# Mutations in a minibinder against a zinc-binding protein

Target, a zinc-binding protein: MPRKKVGLISCSGEELPEGTVTRRAVRKVLETLRPDDTVTLCLPLFLAGGEGERAFARYYPTIAVDGCDKRCAALATEKYSAKPAASIVVTEIAKESGCGTIGTARRLDESGMRLADAVAEKIVEETDRLLKKKPKGMIGGPGQEKC

Starting binder: SERELDRAFERLLDLIEEAAKKNDIKLALRYAEIEGNRMIREFRSYRRKLRQYIEFAIEKMYNEFDDEDQKEIDKVFEKLFERIRQ

This is the structural model for those sequences.
């Protein structure tokens, strides 16, 4: 039978490397860190579909993972579905971590890949909080290297 | 029509949310039972989508109520799933 799941919606932007960071982070969470706890949507179907497909954030508590402070994923989720249960912005994490470079939107550098890992860890923390679970599968363990 | 099924699903979500605001699991389960059975009677020709919407409704219930309520939620929804299979 179904179990509780958290929805993940990432930035689709290809202009900033931070968008690529969101997609890599979300993919890692979906595939590796919390595959049984997380789910995502098909954005083209969401845009093309009816009210049922757009109800995603009404029945899955949803984390919007945005590359920049425009927060398009969060705003679109709220506009067409429901208010996200959490909002993560990559540029804020990068600023707090002192991250220097990220690479390009097409190809992250080594720091950008570490930033993606840090963002994935934040997604896991929010996922576990929304499901009221203890954190597990931490990336790199205690003392995780900053970007 | 398929649009009518979409609207019925939205109504079901609205009713669950109303009950959840009152922290009233019994009301939510009654709504799910009444509206779920109505949806099954009226929209059986859309069996796959109907099943998917009932699956999303149970996930909404899990999200809105405590883990301790999950067994009661499962009991009510299993009856709905069985009726869909019939």

All structures and binding effects described here, however plausible, were computed rather than measured.

## 1. E10L and F56P

Together, E10L and F56P sharply lowered predicted affinity relative to the starting binder, the first reference. The binder's E10, in helix 1, had sat beside the like-charged target E51, while F56, in helix 3, had rested against target Y59. No reliable binding pose emerged. Proline may have distorted the helix, though this pair could not separate the two effects.

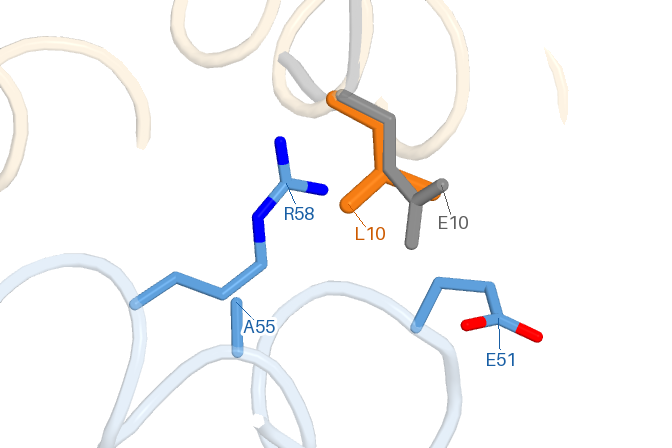
E10L laid onto the reference pose near target E51, A55 and R58, with the old side chain gray, the new one orange and target residues blue. Only one of the repeated predictions is pictured each time, with dashes for its possible hydrogen bonds; the description keeps to bonds found in a majority of the models.

## 2. N63E and F81D

Combining N63E with F81D was predicted to be severely damaging. The binder's N63, in helix 3, had touched target P61, whereas F81, in helix 4, had no consistent partner on the target. The variant could not be placed with confidence, and either new negative charge could have been responsible.

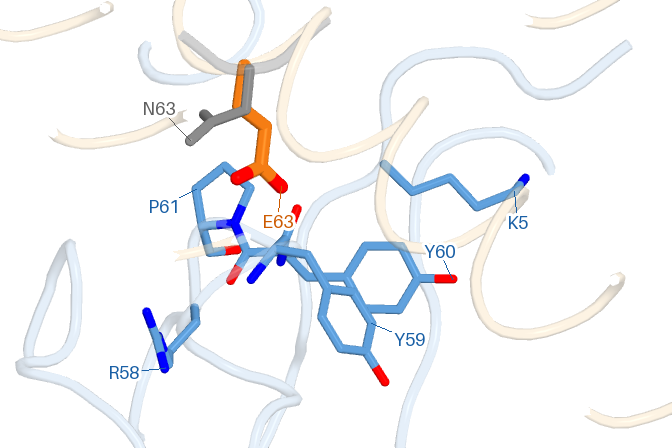
N63E overlaid on the reference pose, with target R58, Y59, Y60 and P61.

## 3. E59Q

With E59Q, predicted affinity fell steeply. This helix 3 glutamate had lain against target Y60, and replacing it with a neutral amide of similar size left the complex uncertain. The contacts did not explain so large a loss.

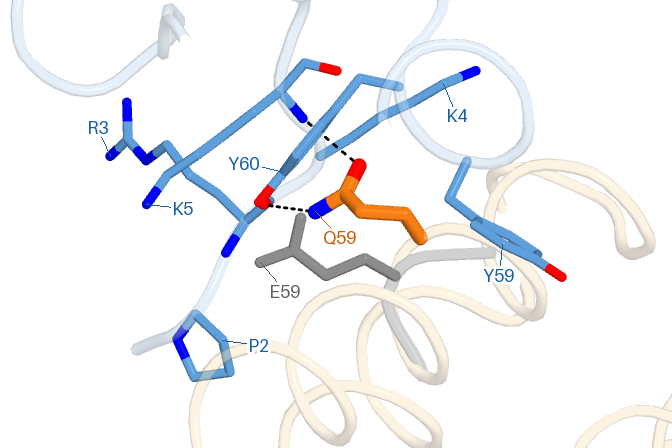
E59Q beside target P2 through K5, Y59 and Y60.

## 4. F9Y and Y53T

F9Y with Y53T was predicted to diminish binding greatly. Both binder rings had covered target G52, and F9 had also met target Y59. No dependable pose remained. Glycine lets neighbors approach closely, so an added hydroxyl at binder position 9 or a shorter side chain at 53 may have spoiled the fit.

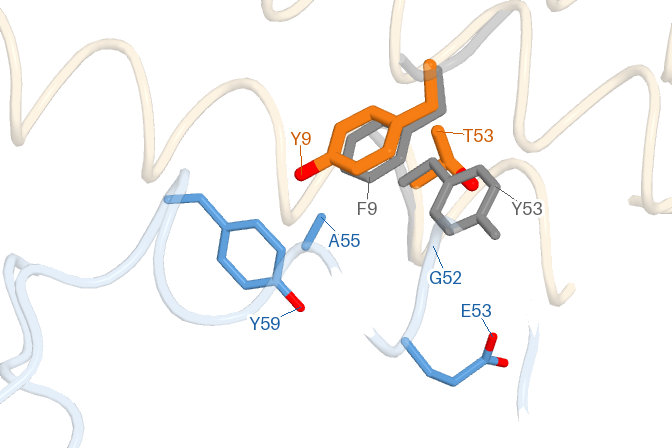
F9Y and Y53T laid onto the reference pose near target G52, E53, A55 and Y59.

## 5. Y53I

Predicted affinity fell with Y53I. The helix 3 tyrosine had leaned on target G52, and without it the binder's placement was unclear. Branched isoleucine probably could not match the reach of the flat ring.

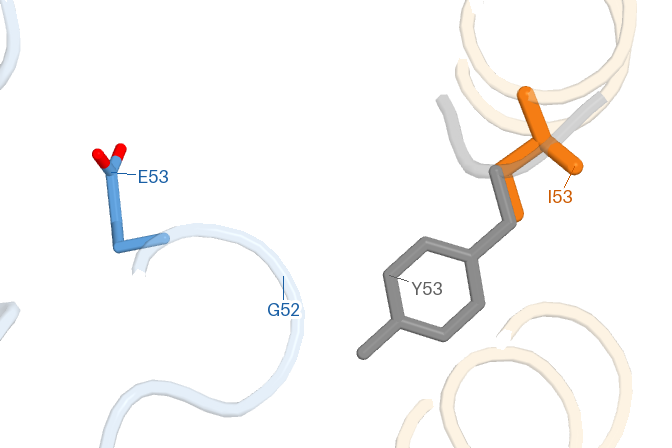
Y53I next to target G52 and E53.

## 6. D14Y and E59W

The pair D14Y and E59W was predicted to be damaging. In helix 1, D14's salt bridge to target R58 gave way to a glancing tyrosine contact, although binder E10 picked up a bridge to that arginine. Tryptophan extended position 59's contacts from target Y60 to P2, R3, K4, K5 and Y59 as well. Broader packing was evidently not enough, but neither mutation could be blamed alone.

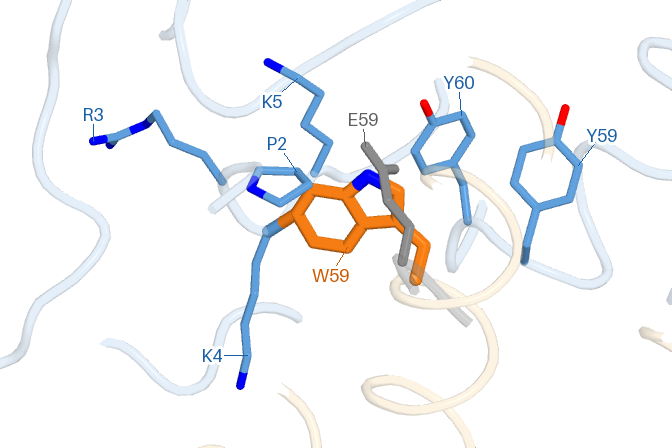
E59W among target P2 through K5, Y59 and Y60.

## 7. F56P

On its own, F56P caused a large fall in predicted affinity. The ring that had met target Y59 was gone, and no convincing pose was found. Proline also lacks the backbone NH that a helix uses for hydrogen bonding. This mutation could have been enough to account for variant 1.

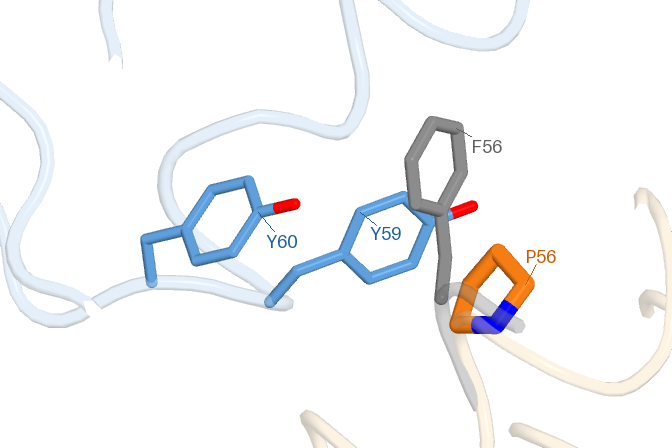
F56P facing target Y59 and Y60.

## 8. F56H

F56H was predicted to boost binding, and this variant became the reference. Histidine kept the packing against target Y59 and added a hydrogen bond to it, while binder E78 gained contact with target M1. A polar ring probably suited tyrosine, which offers both an aromatic face and a hydroxyl.

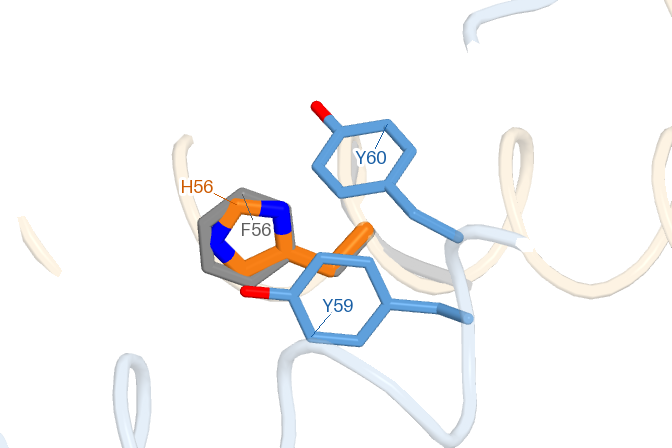
F56H facing target Y59 and Y60.

## 9. E59V

E59V lowered predicted affinity. In the new reference, binder E59 touched target P2, Y59 and Y60. Valine kept P2 and Y60 but lost Y59, although binder N63 gained a hydrogen bond to that residue's backbone. Valine's short reach or weak helix preference may have been the cause.

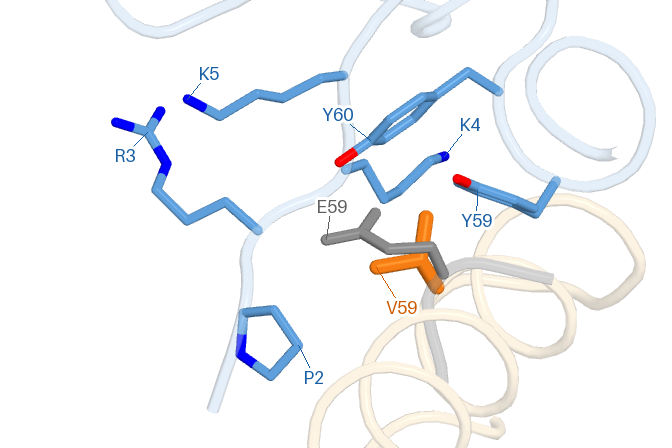
E59V with target P2 through K5, Y59 and Y60.

## 10. K60Q

The K60Q mutation was predicted to diminish binding. From helix 3, lysine had lain along target R58 and Y59 and hydrogen bonded to the R58 backbone. Glutamine retained only the Y59 contact. Binder N63 formed a bond to the R58 backbone instead, apparently an inadequate substitute for the long, positively charged side chain.

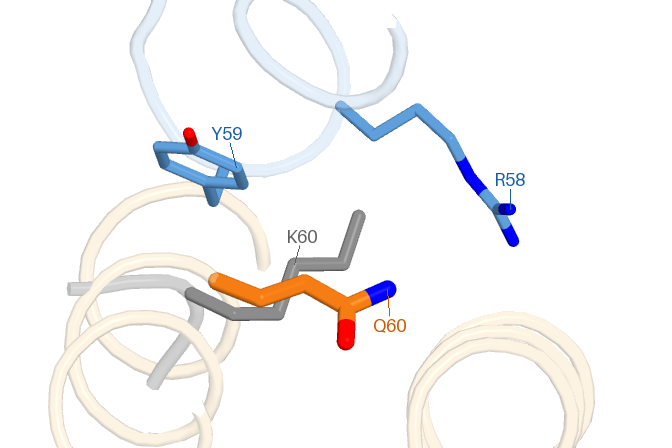
K60Q alongside target R58 and Y59.

## 11. N63E

Predicted affinity dropped sharply with N63E alone. Asparagine had rested on target P61, whereas glutamate yielded no trustworthy pose. A longer, charged side chain seemed ill suited to this target loop, which could also explain variant 2 without clearing F81D.

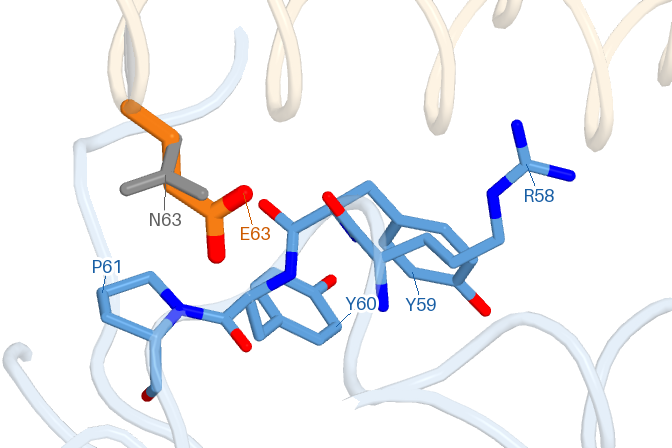
N63E overlaid on the reference pose beside target R58 through P61.

## 12. Y53I

Y53I, now in the presence of binder H56, was again predicted to be damaging. The reference tyrosine only grazed target E51 and G52, and isoleucine made no lasting contact. Binder E59 also lost target P2, and binder D74 and E78 lost target M1, suggesting that the ring helped orient the wider interface.

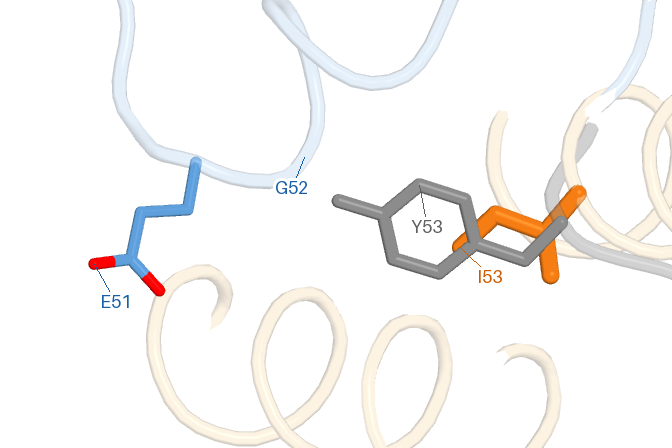
Y53I next to target E51 and G52.

## 13. E59Q

When E59Q was made in the reference carrying H56, predicted affinity rose, and the variant became the new reference. Glutamine gave up contact with target P2, kept Y59 and Y60, and hydrogen bonded to the backbone of target R3 and K5. Its amide can both donate and accept hydrogen bonds, which plausibly suited this loop.

The same mutation had been strongly damaging in the prediction for variant 3. Only F56H distinguished the two, so the benefit appeared to depend on that histidine, about one helical turn away.

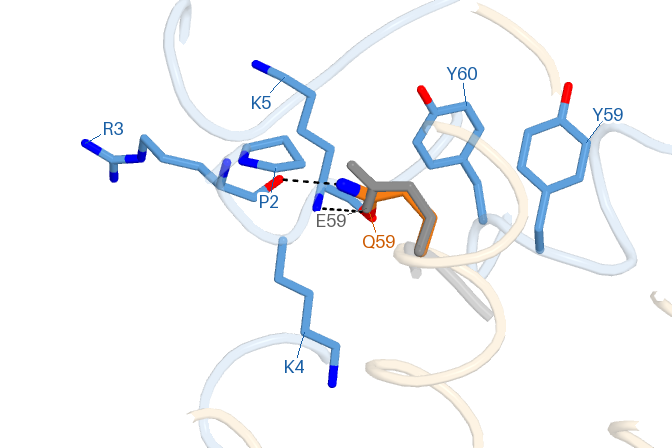
E59Q beside target P2 through K5, Y59 and Y60.

## 14. D14T

D14T was predicted to be tolerated, with essentially unchanged binding, and was not carried forward. A hydrogen bond replaced the salt bridge to target R58. A neutral polar contact may have sufficed because binder E17 could still supply a negative partner for the arginine.

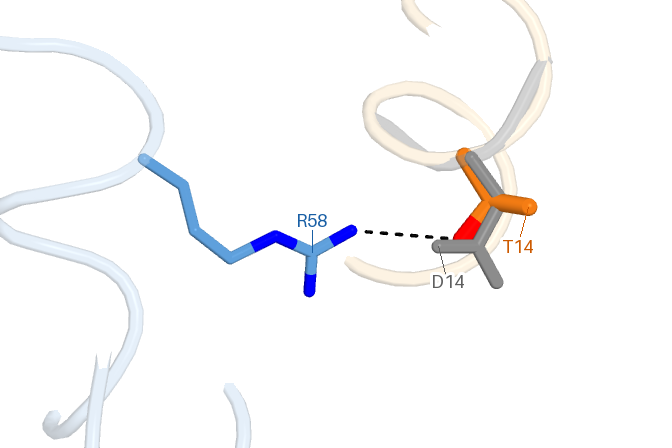
D14T opposite target R58.

## 15. H56K and Q59I

Introducing H56K and Q59I together reduced predicted affinity. Lysine still touched target Y59 but made no hydrogen bond to it. Isoleucine met target P2 and Y60 but could not reproduce the bonds to the R3 and K5 backbone. Binder I58 gained contact with target M1, and binder N63 bonded to the target Y59 backbone. The lost hydrogen bonds probably outweighed these gains, though each mutation's share was unresolved.

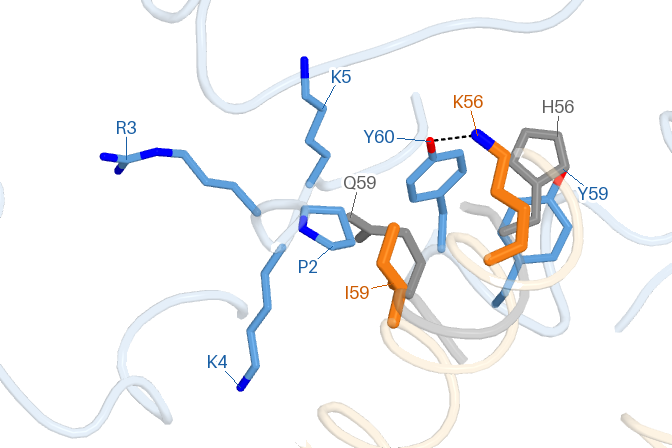
Q59I and H56K with target P2 through K5, Y59 and Y60.

## 16. K60I

K60I was predicted to diminish binding severely. Isoleucine had no amino group to replace lysine's bond to the target R58 backbone, and the complex could not be modelled confidently. Together with K60Q, this suggested that the position needed both length and a positive tip.

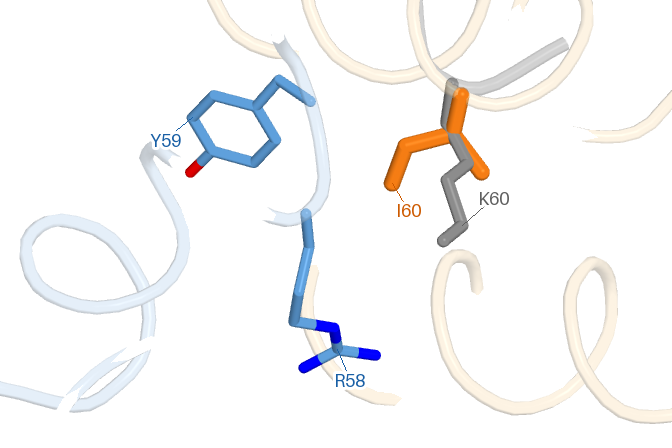
K60I alongside target R58 and Y59.

## 17. E10L and D74E

E10L with D74E was predicted to be advantageous, and both entered the reference. Leucine packed against target E51, where glutamate had brought two negative charges together. In helix 4, the longer E74 preserved D74's contact with target M1. Elsewhere, binder E55 met target P2, binder I58 met target M1, and binder Y62 hydrogen bonded to the P2 backbone. Relief of repulsion was a plausible contributor, but neither mutation was tested alone.

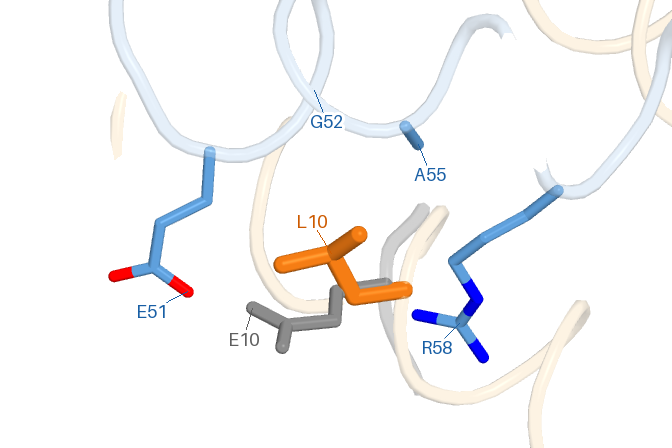
E10L near target E51, G52, A55 and R58.

## Final design

Variant 17 was the best overall. It carried E10L, F56H, E59Q and D74E, and its predicted affinity was far above that of the starting binder, with a confidently modelled interface.

Final binder: SERELDRAFLRLLDLIEEAAKKNDIKLALRYAEIEGNRMIREFRSYRRKLRQYIEHAIQKMYNEFDDEDQKEIEKVFEKLFERIRQ

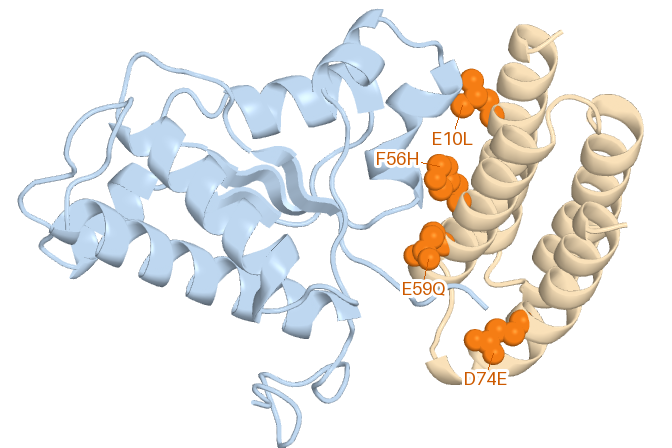
The whole final complex, with the target pale blue, the binder pale orange and side chains that differ from the start as orange spheres.

## What the target wanted from a binder

The predictions favored a helix 3 that combined packing with hydrogen bonds: histidine at 56 for target Y59, glutamine at 59 (given that histidine) for the target R3 and K5 backbone, and lysine at 60 for the target R58 backbone. On either side, they preferred tyrosine at 53 over target G52 and neutral asparagine at 63 against target P61.

In helix 1, the favored design placed F9 on target G52 and Y59 and uncharged L10 by target E51. Binder L13, D14 and E17 surrounded target R58, with a small polar residue also tolerated at 14. Binder E55, I58, Y62, E74, E78 and F81 gathered around target M1 and P2, although their individual contributions were not isolated.

The predictions argued against proline at binder position 56, glutamate at 63, shorter neutral replacements for lysine at 60, and loss of the ring at 53. No variant with a hydrophobic residue at 59 improved predicted binding.